# Minibinder mutations against an ImmA/IrrE family metallo-endopeptidase

The target is an ImmA/IrrE family metallo-endopeptidase from Microbacteriaceae.

Target sequence: MLELLRLASERGVTVHACHLPGDMLGCYEPGAERIWFDLRLTPHERRSVIAHELGHHHYGHRESTPRNERLANRYAARLLIDPEEYAQAERLYSEAEAIADELRVTVKIIESYRTLCLGPESMLRSA

Starting binder: MELSEEEKEEIIEELFEEFFDQLLKTNGFEVDPKELKKLEAEFEKILKKNHPELYRFFKRKYQ

Structure prediction before any mutation:
Amino acid sequence: MLELLRLASERGVTVHACHLPGDMLGCYEPGAERIWFDLRLTPHERRSVIAHELGHHHYGHRESTPRNERLANRYAARLLIDPEEYAQAERLYSEAEAIADELRVTVKIIESYRTLCLGPESMLRSA
Amino acid sequence: MELSEEEKEEIIEELFEEFFDQLLKTNGFEVDPKELKKLEAEFEKILKKNHPELYRFFKRKYQ
């Protein structure tokens, strides 16, 4: 968490906690350079959501398209997952849920790492 | 057995997560660059009081 807050600060991005509407977990405000996360999130969810929204900032996204979501998910997975720690966790656990708990991220981040960082879709930037 | 540097880093991260979670429950607020400096200073005070060995490691590693 502290490293993510420091990274946001270095990039001039503010991070805000509030009760977001509906079941929204987080959002990024492009012109304002603001990240919001929902107060109801667990620590693993907060780390994962903040990293995802930092991805939207990194790419300068202004709208939530399927491609932009995949790029932000890959960014978050690369930011949060050390490949050696992932490999060690995968030797101990077969279930994505157990690996996510070990690496202190959500299952969504583990799935994104597997499909977007290890698989053929790792070429998203070149597309 | 003595804790490795990696184990100390993991414990410090867990302690920061607990601190941050308590902060959100009591204050419900924004984290901007100025507030981040205050938040770090408060965490360091708690770490120094409750875990002086981890505090010394934290200051050496993260300065």

All structures and outcomes here come from computational prediction, and no affinity has been measured.

## Helix 2 and the loop before it

The first mutant, L36S with E40A, is predicted to bind more weakly than the starting design. In the starting binder's second helix, L36 rests against target L5 and R6, while E40 lies against target L2 and forms a salt bridge with R6. The mutant has no reliable bound model. Both side chains shrink, which plausibly costs nonpolar contact and a charge pair, but their effects cannot be separated.

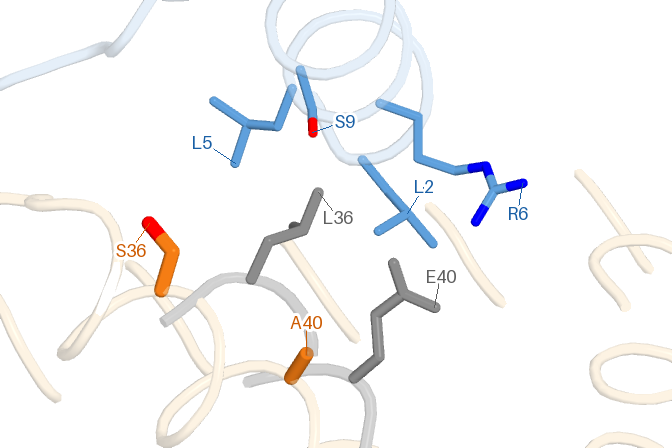
L36S and E40A near target L2, L5, R6 and S9, with old side chains in gray, new ones in orange and target residues in blue. Each close-up shows one of several predicted models, with close polar atoms joined by dashes; a bond that most other predictions lack is treated as absent in the text.

The loop mutant F29R, E30K and V31I scores above the starting design and becomes the working design. F29 only grazes target H16 and A17, whereas R29 makes a backbone-to-backbone hydrogen bond with A17. K30 lies against target H16 as E30 did. I31 keeps the backbone bond to target V15 and shifts its packing from L5 to V15.

The loop now pairs more extensively with a target strand, a possible source of the gain, though no single mutation can be credited. Elsewhere, binder E13 gains packing and a hydrogen bond at target L2, and binder E10 comes near the like-charged target E85.

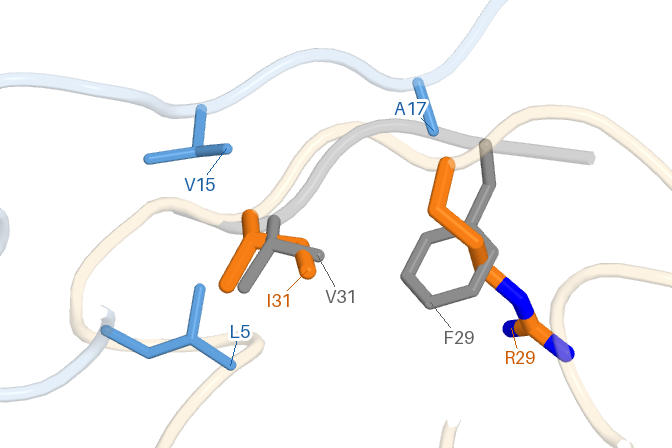
V31I and F29R beside target L5, V15 and A17.

N27Y, L36A and E40D together are predicted to bind far worse than the working design. N27, in the loop, has only marginal contact with target L39. Alanine at 36 has little with which to cover target L5 and R6, and aspartate keeps the charge at 40 with less reach. No dependable complex emerges, so these are inferences from the old contacts, and the bulky tyrosine may also contribute.

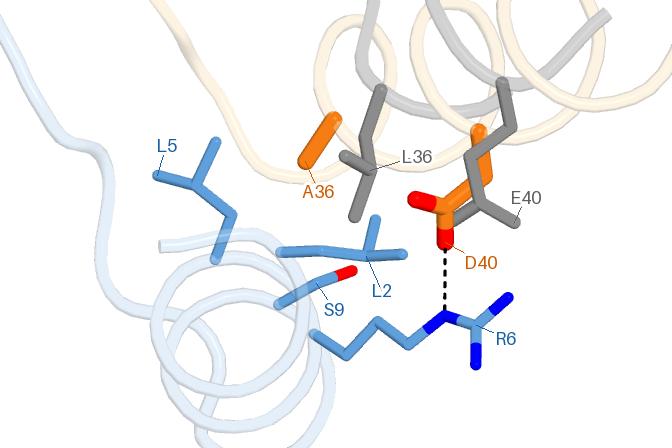
L36A and E40D with target L2, L5, R6 and S9.

## Helix 1 and the target's N-terminus

The mutant carrying E13Y, D21I and E40Q also scores far below the working design. In helix 1, E13 hydrogen-bonds to the backbone of target M1, L2 and E3, despite sharing a charge with E3, and D21 forms a salt bridge with target R46. The mutations remove the acids that pair with target R46 and R6 and put a large ring beside the target's N-terminus. The mutant's placement is too uncertain to show which change matters.

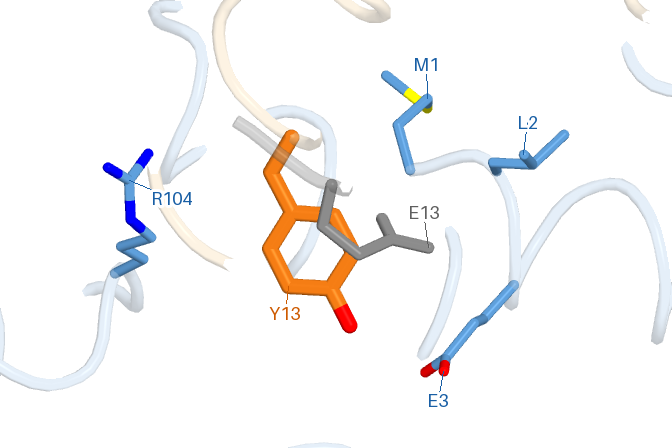
E13Y next to target M1, L2, E3 and R104.

F20W alone is predicted to bind more weakly. F20 sits on helix 1 among target M1, L5, F37 and R46, where a phenyl ring suits the nonpolar side chains and can lie along the arginine. Tryptophan is also aromatic, yet the mutant yields no trustworthy pose. The likely reading is that this site is selective about shape and accommodates the larger ring poorly.

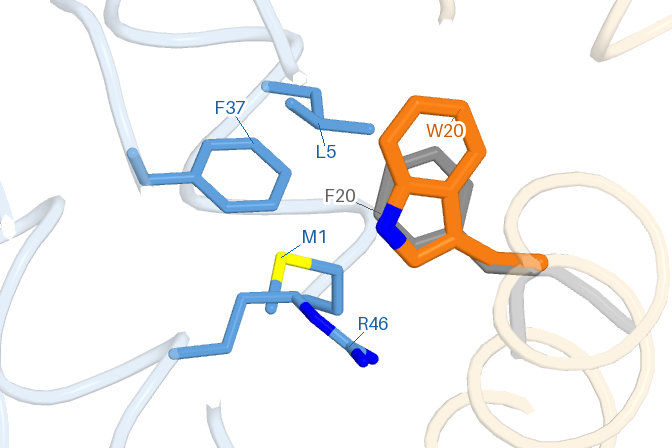
F20W among target M1, L5, F37 and R46.

With E17D and E40V, the binder is predicted to bind more tightly, and both mutations enter the working design. Before the change, E17 on helix 1 lies against target M1 and P43 and forms a salt bridge with R104. The shorter D17 keeps that bridge and hydrogen-bonds to the backbone of M1.

V40 gives up the salt bridge with target R6 and only brushes L2 and R6. That bridge is therefore dispensable in this setting, which makes position 36 the stronger suspect in the earlier mutants that changed both 36 and 40.

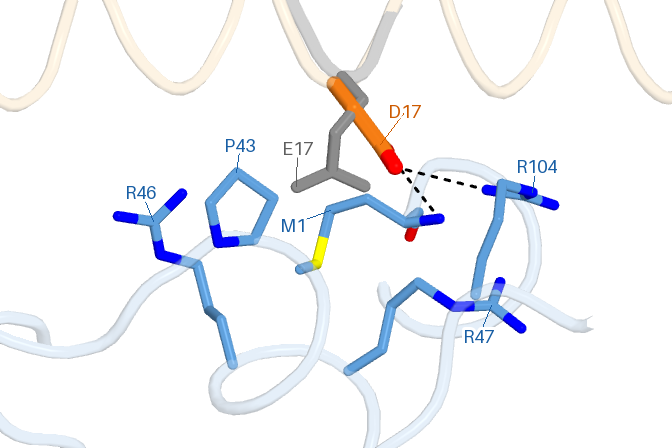
E17D with target M1, P43, R46, R47 and R104.

The combination E13Q, K30M and I31V is predicted to bind much worse. Q13 leaves the backbone of target M1, L2 and E3 and hydrogen-bonds to R104 instead. M30 still rests on target H16, and V31 retains the backbone bond to V15 but loses the packing against it. Either the shift at 13 or the reduced loop contact could contribute, as could the lost charge at 30.

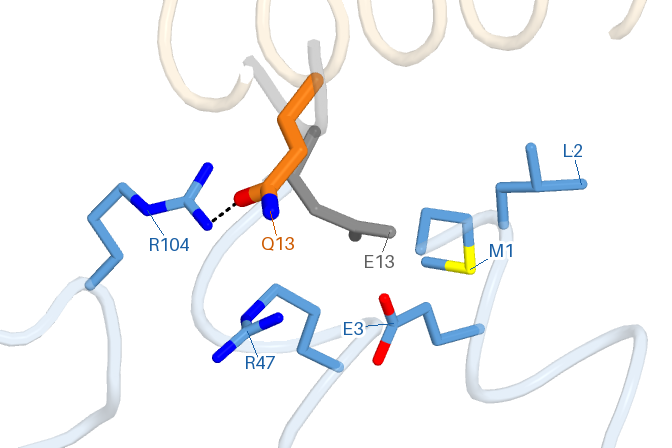
E13Q with target M1, L2, E3, R47 and R104.

## The patch around target F37 and L39

E10Y, E14L and L24N, all in helix 1, score about level with the working design and are not kept. Y10 lies against target R104, where E10 only skimmed E102, while L14 loses the contact that E14 had with R104. L24 covers target F37, L39 and R46, but the polar N24 hardly reaches L39.

Binder D17 also moves its salt bridge from target R104 to R46 and gains contact with P43, and binder F20 loses contact with target L5. Gains and losses may cancel, so this does not show that L24 is expendable.

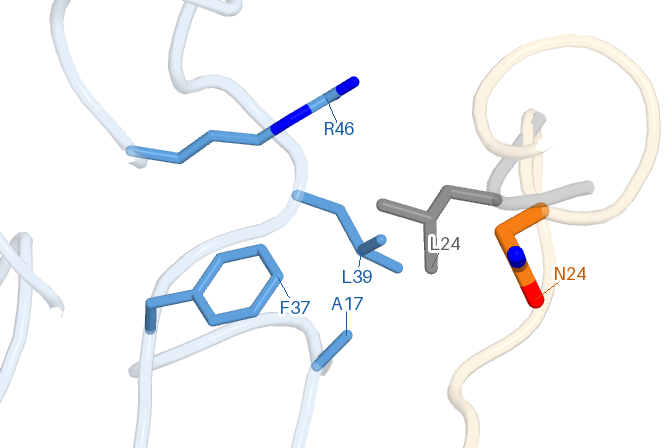
L24N near target A17, F37, L39 and R46.

The single mutation G28V is predicted to bind better and is carried forward. G28 lies in the loop, in faint contact with target A17 and L39, and V28 has no consistent contact with the target at all. The contacts do not explain the gain. Valine allows fewer backbone conformations than glycine and may steady the loop, but that is conjecture.

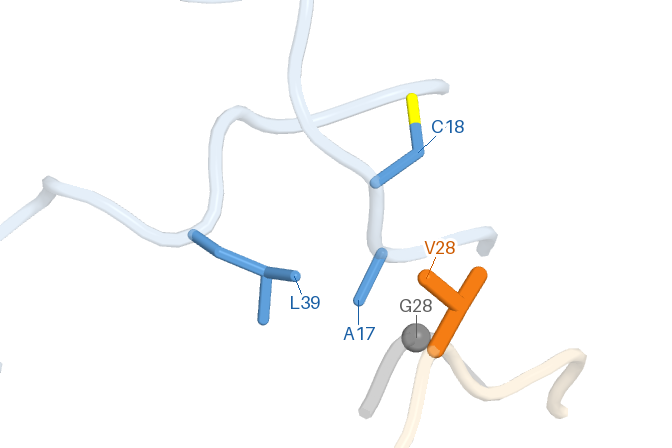
G28V near target A17, C18 and L39.

Pairing F20I with L36I gives a mutant that scores far below the working design. F20 normally contacts target M1, L5, F37 and R46, and L36 covers L5 and R6, so both mutations fall around the same target leucine. No credible bound arrangement is found. Isoleucine preserves nonpolar character, but it lacks the flat ring of phenylalanine and branches closer to the backbone than leucine. Shape appears to matter at one or both positions.

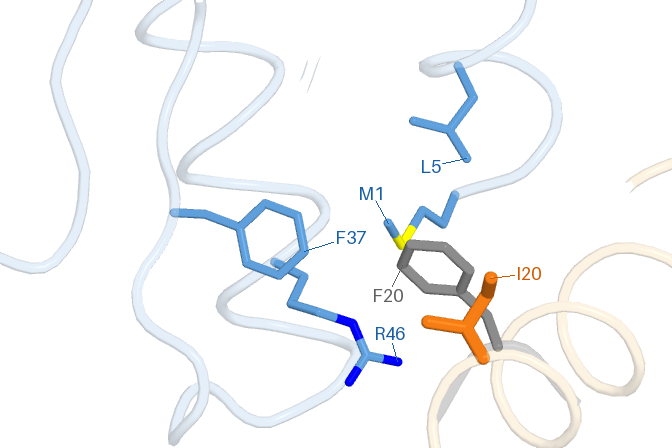
F20I among target M1, L5, F37 and R46.

## The rim and the surroundings of target R104

The mutant E10R, T26Q and Y62Q is predicted to bind more tightly and becomes the working design. E10 has no stable target contact at this point, whereas R10 forms a salt bridge with target E85. Position 26 stays off the target with either residue. In helix 3, Y62 grazes target E3 and R6, and Q62 grazes only R6. Binder L24 loses its contact with target L39. A positive charge facing an acidic part of the target is the most evident explanation, although E10R is not tested alone.

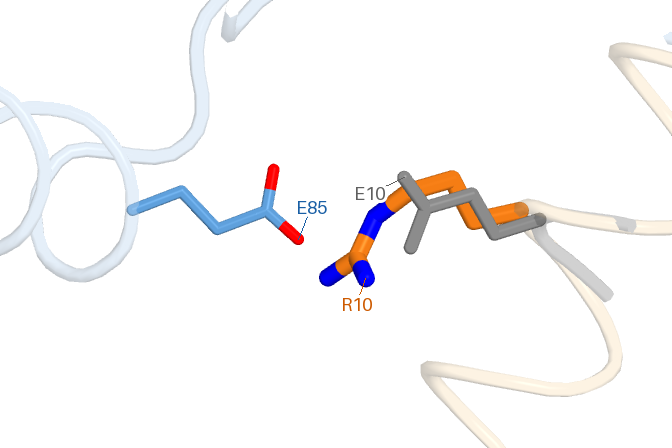
E10R and target E85.

K61Q leaves predicted binding about the same and is not adopted. Neither lysine nor glutamine at this helix 3 position makes a lasting target contact, consistent with its charge mattering little.

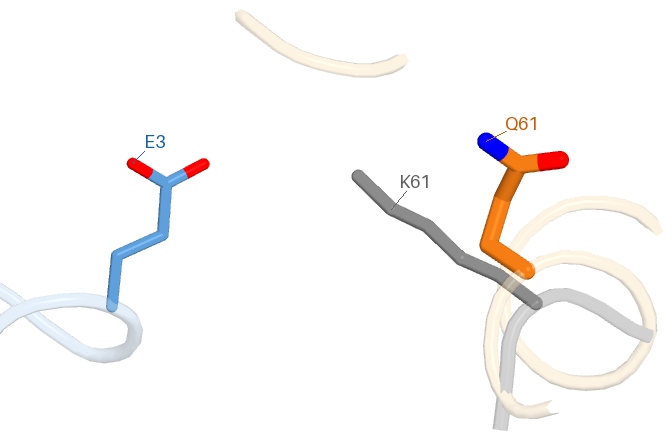
K61Q with target E3.

E14I scores roughly even with the working design, which keeps E14. Both side chains lie against target R104 from helix 1. Since a nonpolar residue serves about as well as an acid, this contact probably depends little on charge.

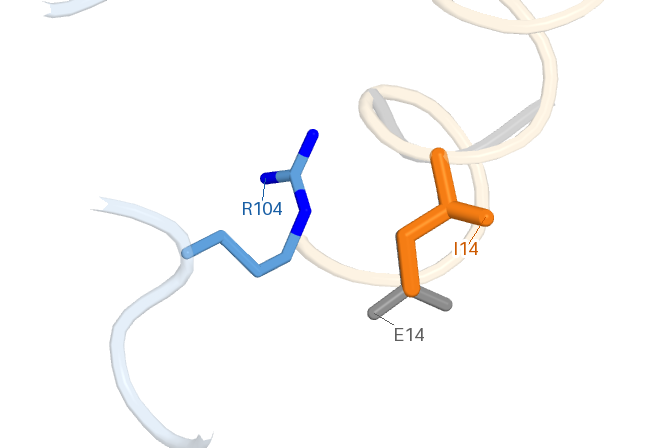
E14I beside target R104.

Together, E13I and I31M are predicted to bind far more weakly. I13 cannot make the side-chain hydrogen bonds that E13 forms with the backbone of target M1, L2 and E3, and it only skims R104. M31 keeps the backbone bond to target V15, with its packing moved from L5 to V15. Binder E14 loses contact with target R104 and binder R29 loses its packing against A17 and L39, though binder L24 regains L39. The disturbance spans helix and loop and cannot be assigned to either mutation.

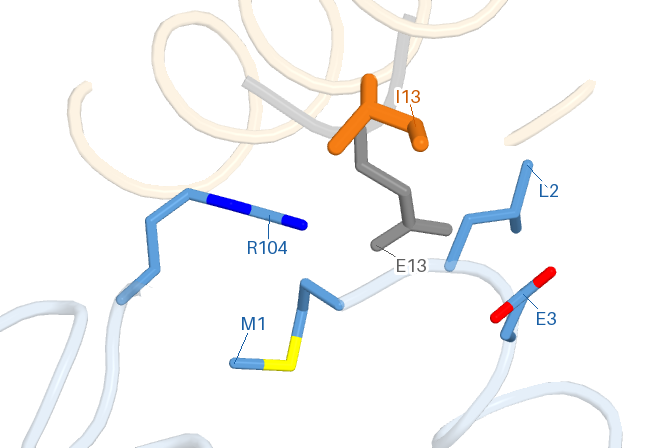
E13I with target M1, L2, E3 and R104.

The binder mutations M1N, E13A and D21T score above the working design and are all retained. Binder position 1 is off the target before and after. A13 gives up the hydrogen bonds to the target's N-terminus, ends the like-charge pairing with target E3, and only brushes R104. T21 replaces the salt bridge to target R46 with a hydrogen bond. Binder D17 gains contact with target P43 but loses its bond to the M1 backbone, and binder L24 again reaches target L39.

The hydrogen bonds of E13 are thus not essential, and their loss alone is a poor explanation for the Y13, Q13 and I13 mutants. A small residue may fit more easily here, but every substitution at 13 comes with other mutations.

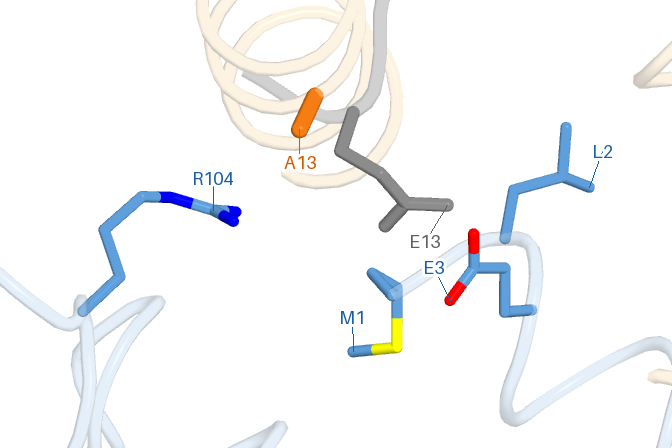
E13A with target M1, L2, E3 and R104.

## Outer positions on the helices

E7Q with P33A is predicted to bind about as well as the working design, and neither is kept. Position 7 on helix 1 makes no regular target contact. At the start of helix 2, proline and alanine alike only graze target S9, so the interface hardly changes.

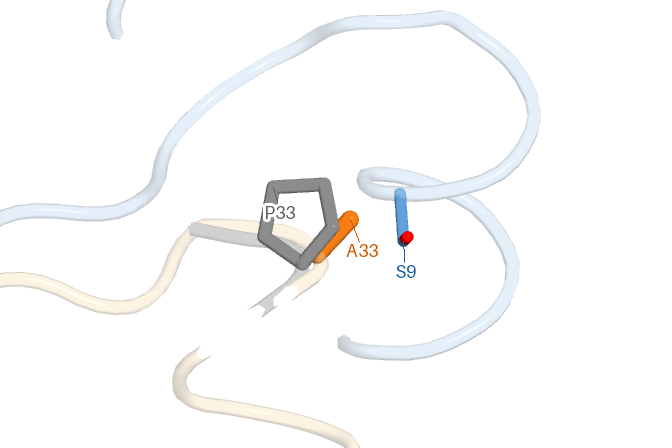
P33A near target S9.

Taken alone, E7Q again scores about the same and is left out. Neither the acid nor the amide engages the target, and the two results together suggest that P33A is close to neutral too.

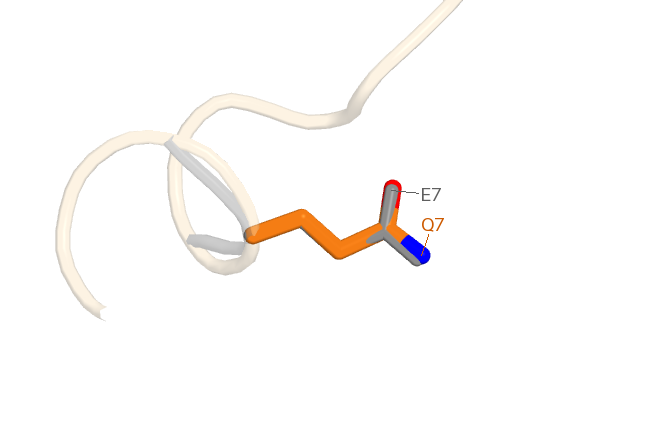
E7Q, with no target residue close enough to be drawn.

K8L, Q22E and K59M make no appreciable difference to predicted binding and are not carried forward. Positions 8 and 22 on helix 1 and 59 on helix 3 lack persistent target contacts with either side chain, which probably explains the tolerance of their changes in charge.

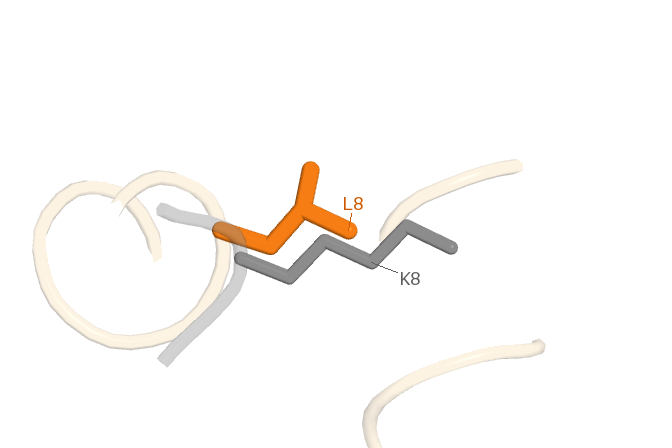
K8L, with no target residue close enough to be drawn.

## The resulting design and the target's preferences

The best design is the one reached with M1N, E13A and D21T. It also carries E10R, E17D, T26Q, G28V, F29R, E30K, V31I, E40V and Y62Q. It is predicted to bind far better than the starting design, and its interface is modelled with confidence.

Final binder: NELSEEEKERIIAELFDEFFTQLLKQNVRKIDPKELKKLVAEFEKILKKNHPELYRFFKRKQQ

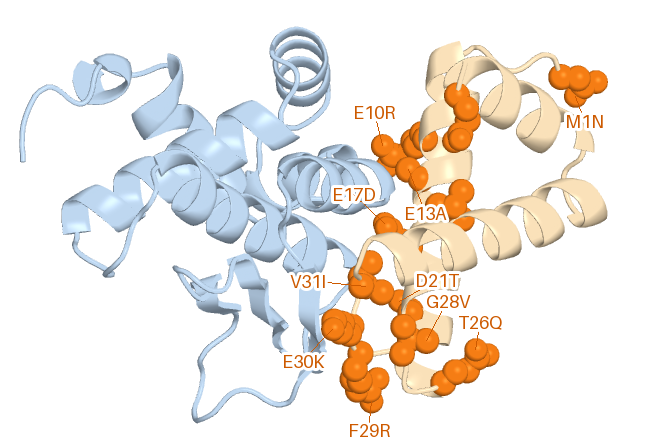
The whole final complex, with the target in pale blue, the binder in pale orange and side chains that differ from the start as orange spheres.

The predictions favor a nonpolar center that stays unchanged from the start. Binder F16 covers target M1, L2 and L5, and F20 sits among M1, L5, F37 and R46. Binder L24 extends the patch over target F37, L39 and R46, L36 covers L5 and R6, and F58 meets L2. F16 and F58 are never varied, so their case rests on contacts alone.

Beside this center, the models favor a loop that pairs with the target's strand, through backbone hydrogen bonds from binder R29 to target A17 and from I31 to V15, with K30 against H16. Valine is preferred to glycine at binder position 28.

At the rim, the favored design offers short polar side chains to target arginines: D17 forms a salt bridge with R104, and T21 hydrogen-bonds to R46. The longer Q62 hydrogen-bonds to target R6. Binder R10 points toward an acidic region, although in the final model it bonds to the backbone of target E102 instead of pairing with E85. Alanine is accommodated at binder position 13, and neither 21 nor 40 has to be acidic.

The clearest change to avoid is tryptophan at binder position 20. On the weaker evidence of combined mutations, the predictions also disfavor isoleucine at 20, serine, alanine or isoleucine at 36, and tyrosine, glutamine or isoleucine at 13. The substitutions tried at binder positions 7, 8, 22, 33, 59 and 61 offer little predicted benefit or cost.